Q: What surface does the binder cover on this target, the GCN5 N-acetyltransferase from Algimonas?

A: It lies across several beta strands and their neighbouring loops, where hydrophobic side chains sit among charged ones.

Q: The target sequence is: MTPRLLTPDDAEVMAVIHAACFDKPWPALDMTVHVARDLCLGIGAPLMSFAILRRSDIDAEILTVATDPRKRGQGLAGRVLRTAEAQFRVAGLRNIFLEVAEDNVSARTLYKRLGFVPIGRRPGYYARPQGRIAAITYSLEL

The starting design, an 87-residue minibinder, is: MARRKFRPYLYMVTDEEGNYVVRALGYDGRREVKLSVRFESERVANDFLDEFKGREFDSSEDAREAFERWIEEHGVDTEVEVEIKER

Structure prediction before any mutation:
Amino acid sequence: MTPRLLTPDDAEVMAVIHAACFDKPWPALDMTVHVARDLCLGIGAPLMSFAILRRSDIDAEILTVATDPRKRGQGLAGRVLRTAEAQFRVAGLRNIFLEVAEDNVSARTLYKRLGFVPIGRRPGYYARPQGRIAAITYSLEL
Amino acid sequence: MARRKFRPYLYMVTDEEGNYVVRALGYDGRREVKLSVRFESERVANDFLDEFKGREFDSSEDAREAFERWIEEHGVDTEVEVEIKER
Repeated sequence: MTPRLLTPDDAEVMAVIHAACFDKPWPALDMTVHVARDLCLGIGAPLMSFAILRRSDIDAEILTVATDPRKRGQGLAGRVLRTAEAQFRVAGLRNIFLEVAEDNVSARTLYKRLGFVPIGRRPGYYARPQGRIAAITYSLEL
Repeated sequence: MARRKFRPYLYMVTDEEGNYVVRALGYDGRREVKLSVRFESERVANDFLDEFKGREFDSSEDAREAFERWIEEHGVDTEVEVEIKER
């Protein structure tokens, strides 16, 4: 199964998956805006995993990555992100950046496996019911 | 195109003295430009980063001037440091 460009028809499922993954999920209307403005890649029919990436002429940022919890452990997010990386290399981009919660062990493990390196940390950036959590900034040189 | 904007990526580090350094990394033409602003206060550093995250400027000099204006307006005793590399 090969990653595919998402369309407005995917926005509702994107929002459902995102809500299963995040405390402050993005609604379907926001997903429709992202599909129109950003690179949205996903895998599965029905959708199982997706990423939203925003690019400029020379770099990109991962805005979110989400995988249906029932489909985790199959390397789906990694395949989506490797597809985006390959496209950006062909296009001549220099870097991919992201921010991730320090306590998001699974996402950080994925990013390290894909070759991302930590470049920064914002102490207390994310509010949680149990206190504040740092954001870690990662970069991948292309 | 010929009118490419400077759209830096902002992130934060801690220096050896425990200061909070906000960095804005971007390209002005073929040159990599890194702007750095050092803060003693985590909250002020976060306010600065949040103000400028995602911002677009006509040039790296315009970004520098915007950072300097914010610093002055908020009474912060710091400066904008500039590093330029050809890539």

How are substitutions judged?

A: Each round compares a variant with the parent sequence, meaning the best design so far. All structures and outcomes here are predictions from a model, and none has been checked by experiment.

Q: The first round changes the binder's methionine 12 to aspartate and lysine 53 to asparagine. What happens?

A: The variant ranks far lower. In the parent sequence, Met12 on the first strand makes a backbone-to-backbone hydrogen bond with target Arg121 and rests against Arg122. Lys53, in a loop, forms a salt bridge with target Glu99, though it also lies near the positive Arg122. The variant has no reliably predicted binding position, and the effects of the two substitutions cannot be separated.

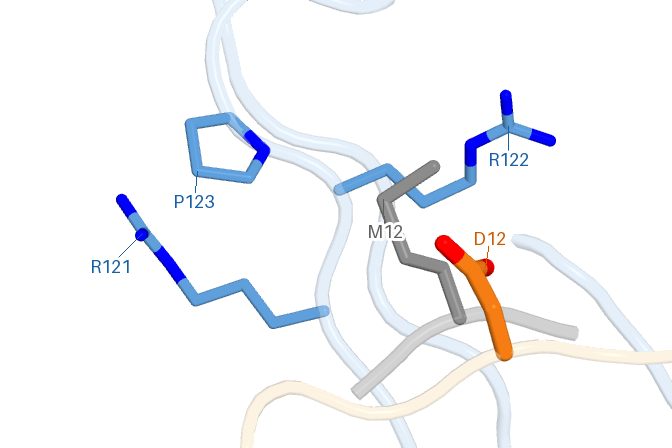
Methionine 12 to aspartate, with the old side chain gray, the new one orange, and target Arg121, Arg122 and Pro123 blue. These views use one predicted model apiece and draw its polar contacts as dashes; the text goes by what most predictions agree on, which may be fewer bonds.

Q: What about glutamate 42 to lysine, in the binder's first helix?

A: The ranking is essentially unchanged, so the parent sequence stays. Glu42 lies against target Pro123, whereas lysine only grazes Pro123 and Gly124. That the charge can be reversed suggests its sign matters little here.

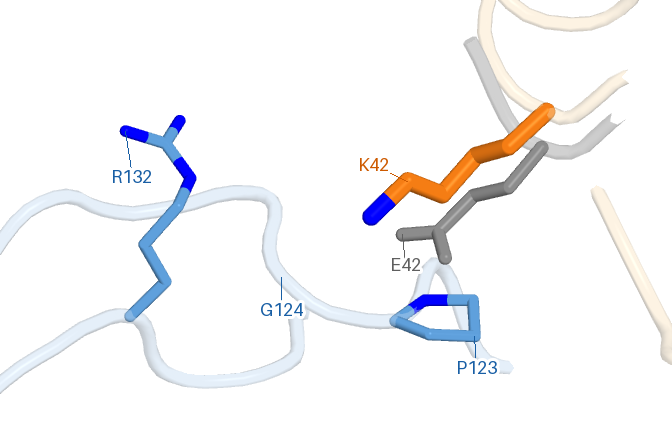
Glutamate 42 to lysine, beside target Pro123, Gly124 and Arg132.

Q: And tyrosine 11 to tryptophan, on the first strand?

A: That ranks higher and becomes the parent sequence. Tryptophan keeps tyrosine's packing against target Ile119 and Thr137 and adds a hydrogen bond to the backbone of Ile119. Its indole ring offers both a broad hydrophobic face and an NH donor, which plausibly suits this strand. The gain comes even though binder Leu25 loses contact with target Phe97.

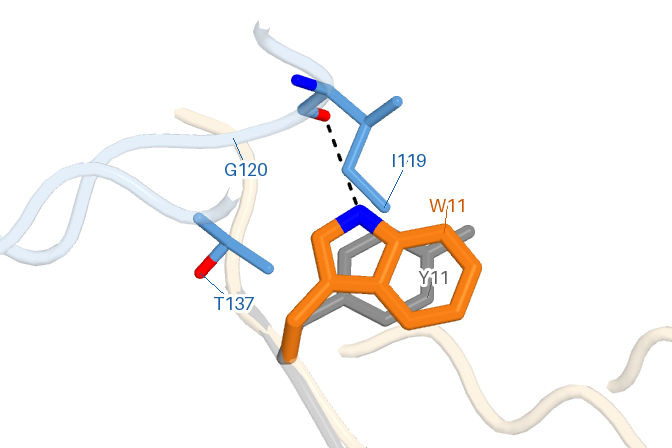
Tyrosine 11 to tryptophan, with target Ile119, Gly120 and Thr137.

Q: How do threonine 14 to serine and leucine 49 to proline fare together?

A: They rank about level with the parent sequence and are not kept. On the first strand, Thr14 brushes target Arg121 and Pro123, while serine makes no lasting contact. In the helix, Leu49 leans on target Arg122, which proline hardly reaches.

Elsewhere, binder Glu42 gains packing against target Pro123, and binder Asn46 gains backbone-mediated hydrogen bonds with Arg122 and Pro123. Binder Tyr27 loses a hydrogen bond to target Asn95, and binder Lys53 loses both its Glu99 salt bridge and its closeness to Arg122. These shifts may offset one another.

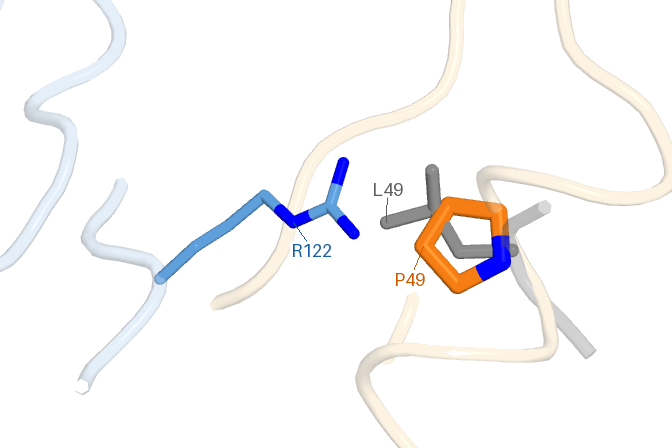
Leucine 49 to proline, next to target Arg122.

Q: What does tyrosine 27 to glutamate do, on the second strand?

A: It ranks lower. Tyr27 packs against target Ile58 and Arg94 and hydrogen-bonds to Asn95, and glutamate retains only the Ile58 contact. A new salt bridge between binder Glu32 and target Arg94 apparently cannot replace what the aromatic ring and its hydroxyl provide.

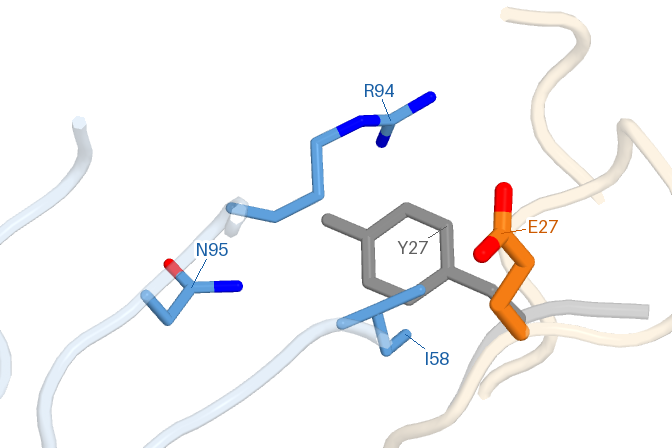
Tyrosine 27 to glutamate, with target Ile58, Arg94 and Asn95.

Q: Back in the helix, what about leucine 49 to tryptophan?

A: This one ranks far lower. Tryptophan still lies against target Arg122, as leucine does, but binder Asp50 loses its salt bridge to that arginine. Binder Lys53 also parts from target Glu99 and Arg122. The bulky ring may disrupt the neighbouring charge pairs, and the Asp50 loss is the likelier cause, since the proline variant loses the Lys53 contacts without falling.

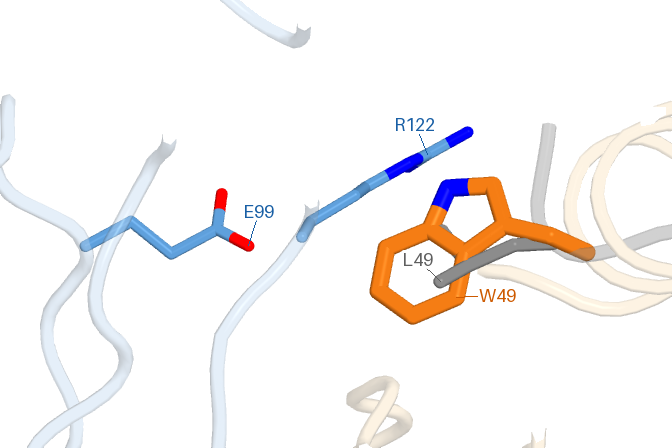
Leucine 49 to tryptophan, near target Glu99 and Arg122.

Q: Suppose the first strand takes both tyrosine 9 to arginine and tryptophan 11 to leucine?

A: The pair ranks far lower. In the parent sequence, Tyr9 sits against target Glu61 and Phe97, while Trp11 covers Ile119 and Thr137 and donates a hydrogen bond that leucine's side chain cannot. The variant's placement on the target is uncertain, and this round alone cannot say which substitution is responsible.

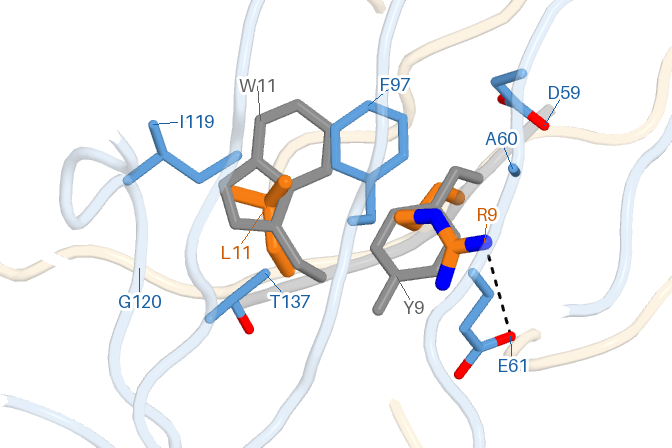
Tyrosine 9 to arginine and tryptophan 11 to leucine, among target residues including Glu61, Phe97, Ile119 and Thr137.

Q: And tyrosine 9 to arginine by itself?

A: It too ranks far lower, so this substitution is damaging even with Trp11 intact. There is no dependable structure from which to read new contacts. A reasonable inference is that a flexible, charged side chain substitutes poorly for a flat ring against target Glu61 and Phe97.

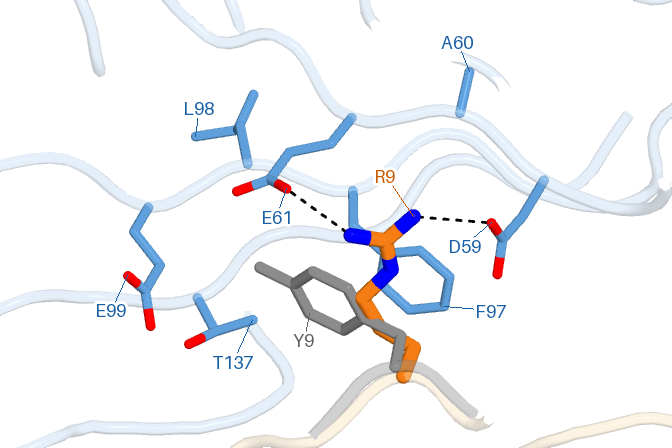
Tyrosine 9 to arginine, with target residues including Asp59, Glu61, Phe97 and Glu99.

Q: How does glutamate 42 to leucine compare?

A: It ranks higher, and Leu42 joins Trp11 in the parent sequence. In the Trp11 design, Glu42 forms a salt bridge with target Arg132. Leucine gives that up and settles against target Pro123. Proline's nonpolar ring probably favors a hydrophobic partner over either glutamate or lysine.

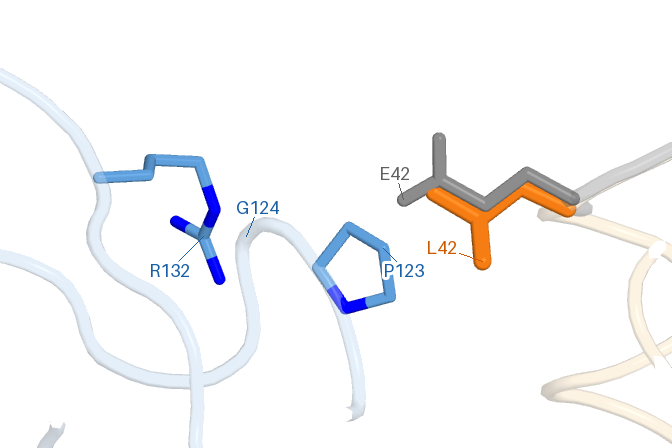
Glutamate 42 to leucine, beside target Pro123, Gly124 and Arg132.

Q: What follows from leucine 42 to alanine?

A: The design ranks lower, so leucine stays. Alanine scarcely reaches target Pro123, and although binder Tyr9 picks up contact with target Thr137, that does not compensate. Position 42 seems to need length as well as nonpolar character.

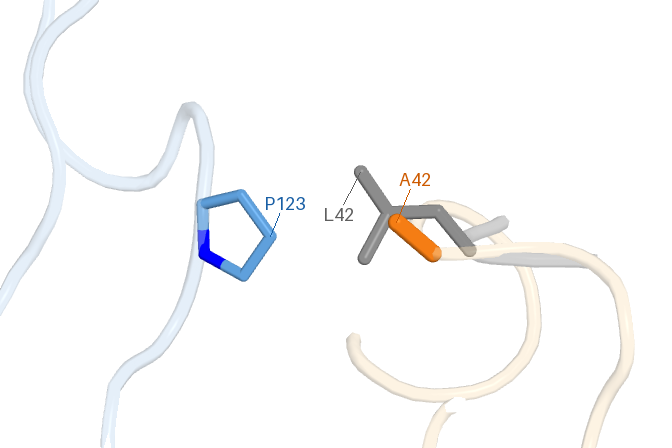
Leucine 42 to alanine, opposite target Pro123.

Q: What about arginine 7 to glutamine, in a loop, with asparagine 46 to threonine, in the helix?

A: Together they rank far lower. Arg7 only skims target Ser56 in the parent sequence, whereas Asn46 hydrogen-bonds to target Arg122. That makes position 46 the more natural suspect, but neither substitution is isolated, and the variant's modelled complex is too uncertain to settle it.

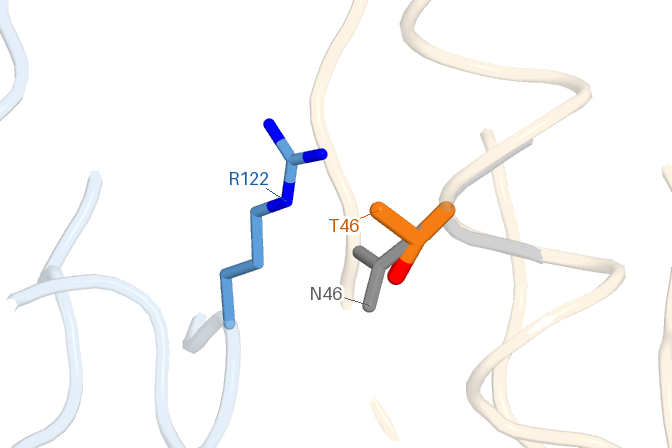
Asparagine 46 to threonine near target Arg122, with the variant overlaid on the earlier design's pose.

Q: And leucine 42 to arginine with aspartate 50 to glutamate?

A: This combination ranks far lower, with no trustworthy placement on the target. It alters two helix contacts at once, Leu42 against target Pro123 and the Asp50 salt bridge to target Arg122. Arginine puts charge at a hydrophobic contact, and glutamate holds its charge one carbon farther out than aspartate. Either or both could matter.

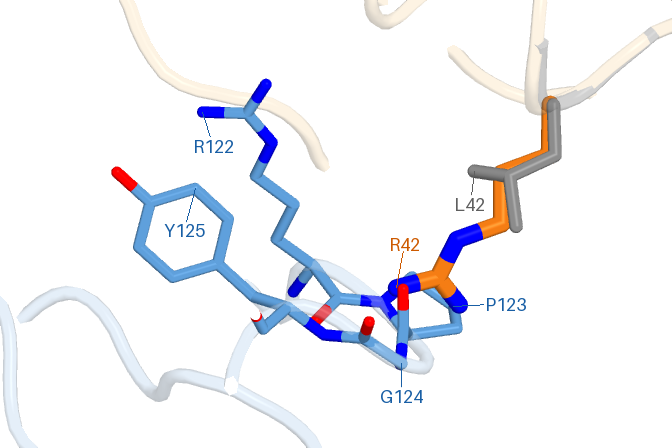
Leucine 42 to arginine, overlaid on the earlier design's pose, with target Arg122, Pro123, Gly124 and Tyr125.

Q: Where does tyrosine 9 to leucine rank?

A: Far lower than the parent sequence. Tyrosine's packing against target Glu61 and Phe97 gives way to an arrangement too uncertain to interpret. Since leucine fails here as arginine does, hydrophobicity alone appears insufficient, and the ring's shape or its hydroxyl may be needed.

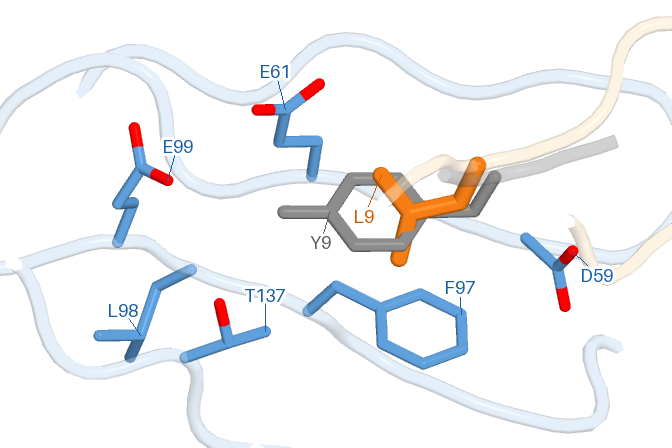
Tyrosine 9 to leucine, with target residues including Glu61, Phe97 and Thr137.

Q: What is the effect of asparagine 46 to tryptophan?

A: The variant ranks far lower. Asn46 offers target Arg122 a small amide whose oxygen can accept a hydrogen bond, while tryptophan is much bulkier and has no such oxygen. Crowding or loss of that bond could explain the drop, though no reliable complex is predicted to distinguish them.

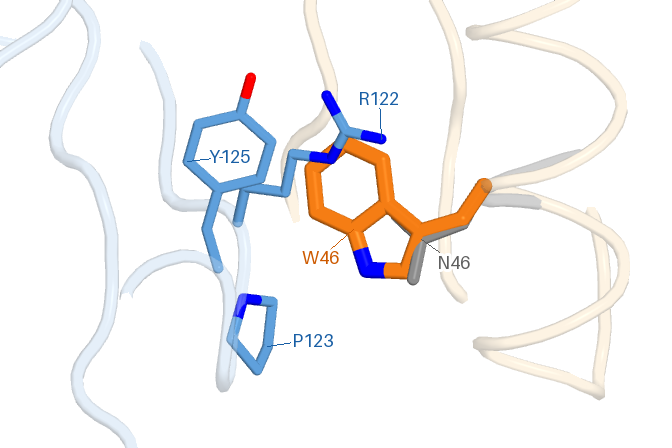
Asparagine 46 to tryptophan, overlaid on the earlier design's pose, with target Arg122, Pro123 and Tyr125.

Q: How does tyrosine 9 to arginine do alongside leucine 49 to phenylalanine?

A: It ranks far lower. Arg9 forms salt bridges with target Asp59 and Glu61 and still touches Phe97, while Phe49 lies against target Arg122 as leucine does. These contacts look favorable and do not explain the result. The fall does match that of Arg9 alone, a reminder that added salt bridges need not improve a design.

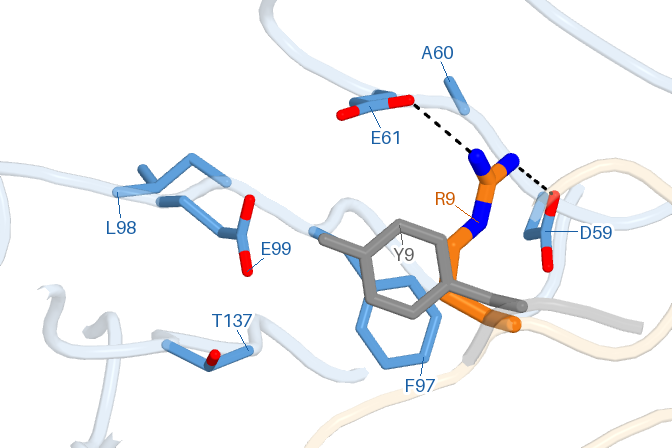
Tyrosine 9 to arginine, among target residues including Asp59, Glu61 and Phe97.

Q: What about threonine 14 to valine with serine 41 to aspartate?

A: This pair ranks higher, and both enter the parent sequence. Thr14 only brushes target Arg121 and Pro123, but valine, with a methyl in place of the hydroxyl, packs against Pro123. Position 41, in a loop, has no persistent target contact as either serine or aspartate. The new packing is a plausible explanation, but an indirect contribution from Asp41 cannot be excluded.

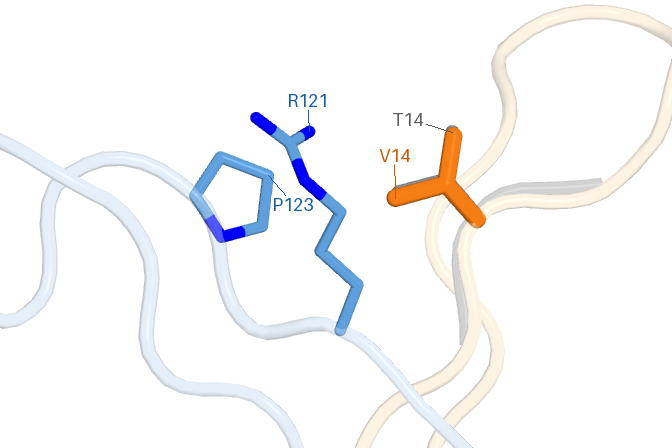
Threonine 14 to valine, with target Arg121 and Pro123.

Q: And leucine 49 to alanine with arginine 87 to phenylalanine?

A: They rank lower and are dropped. Alanine loses most of leucine's contact with target Arg122. At the binder's C terminus, Arg87 forms a salt bridge with target Glu141 while sitting near the like-charged Arg94. Phenylalanine removes that repulsion and rests against Arg94, but forfeits the bridge. Either loss may contribute, although the earlier proline variant tolerates reduced contact at position 49.

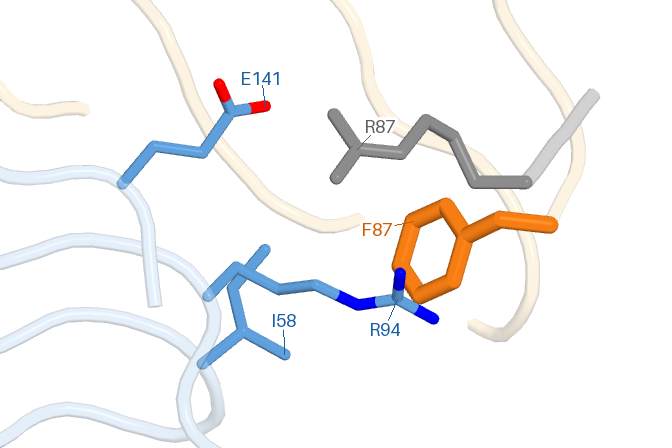
Arginine 87 to phenylalanine, with target Ile58, Arg94 and Glu141.

Q: Which design is best overall?

A: It is the one carrying tyrosine 11 to tryptophan, threonine 14 to valine, serine 41 to aspartate and glutamate 42 to leucine. It ranks far higher than the start, and its interface is predicted with confidence.

Its sequence is: MARRKFRPYLWMVVDEEGNYVVRALGYDGRREVKLSVRFEDLRVANDFLDEFKGREFDSSEDAREAFERWIEEHGVDTEVEVEIKER

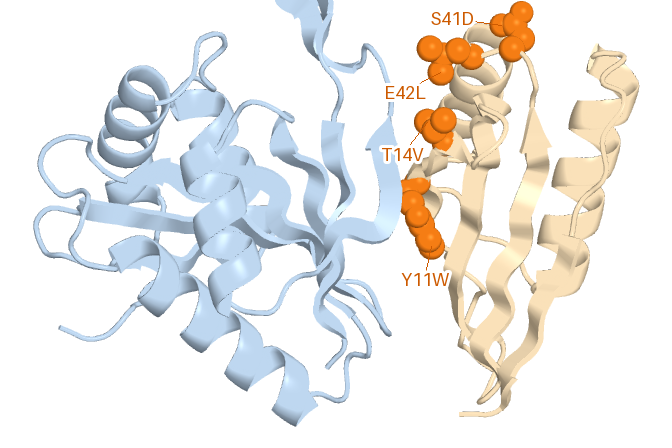
The whole final complex, with the target pale blue, the binder pale orange, and side chains that differ from the start as orange spheres.

Q: So what does this target want from a binder?

A: On the binder's strands, the predictions favor aromatic side chains: Tyr9 against target Glu61 and Phe97, Trp11 against Ile119 and Thr137 with its hydrogen bond, and Tyr27 against Ile58 and Arg94. Binder Met12 pairs its backbone with target Arg121.

Around target Pro123, they favor nonpolar side chains long enough to reach, most clearly Leu42 and possibly Val14, with binder Tyr20 also in contact. Target Arg122 is best met by a small amide at binder position 46 and aspartate at 50, with Met12 and Leu49 alongside. In the binder's loops, Arg4 and Arg87 add salt bridges to target Asp57 and Glu141, respectively.

The predictions argue against arginine or leucine at position 9, glutamate at 27, alanine at 42, and tryptophan at 46 or 49. Overall, they favor adding close packing while preserving the aromatic contacts and the polar contacts with target Arg122.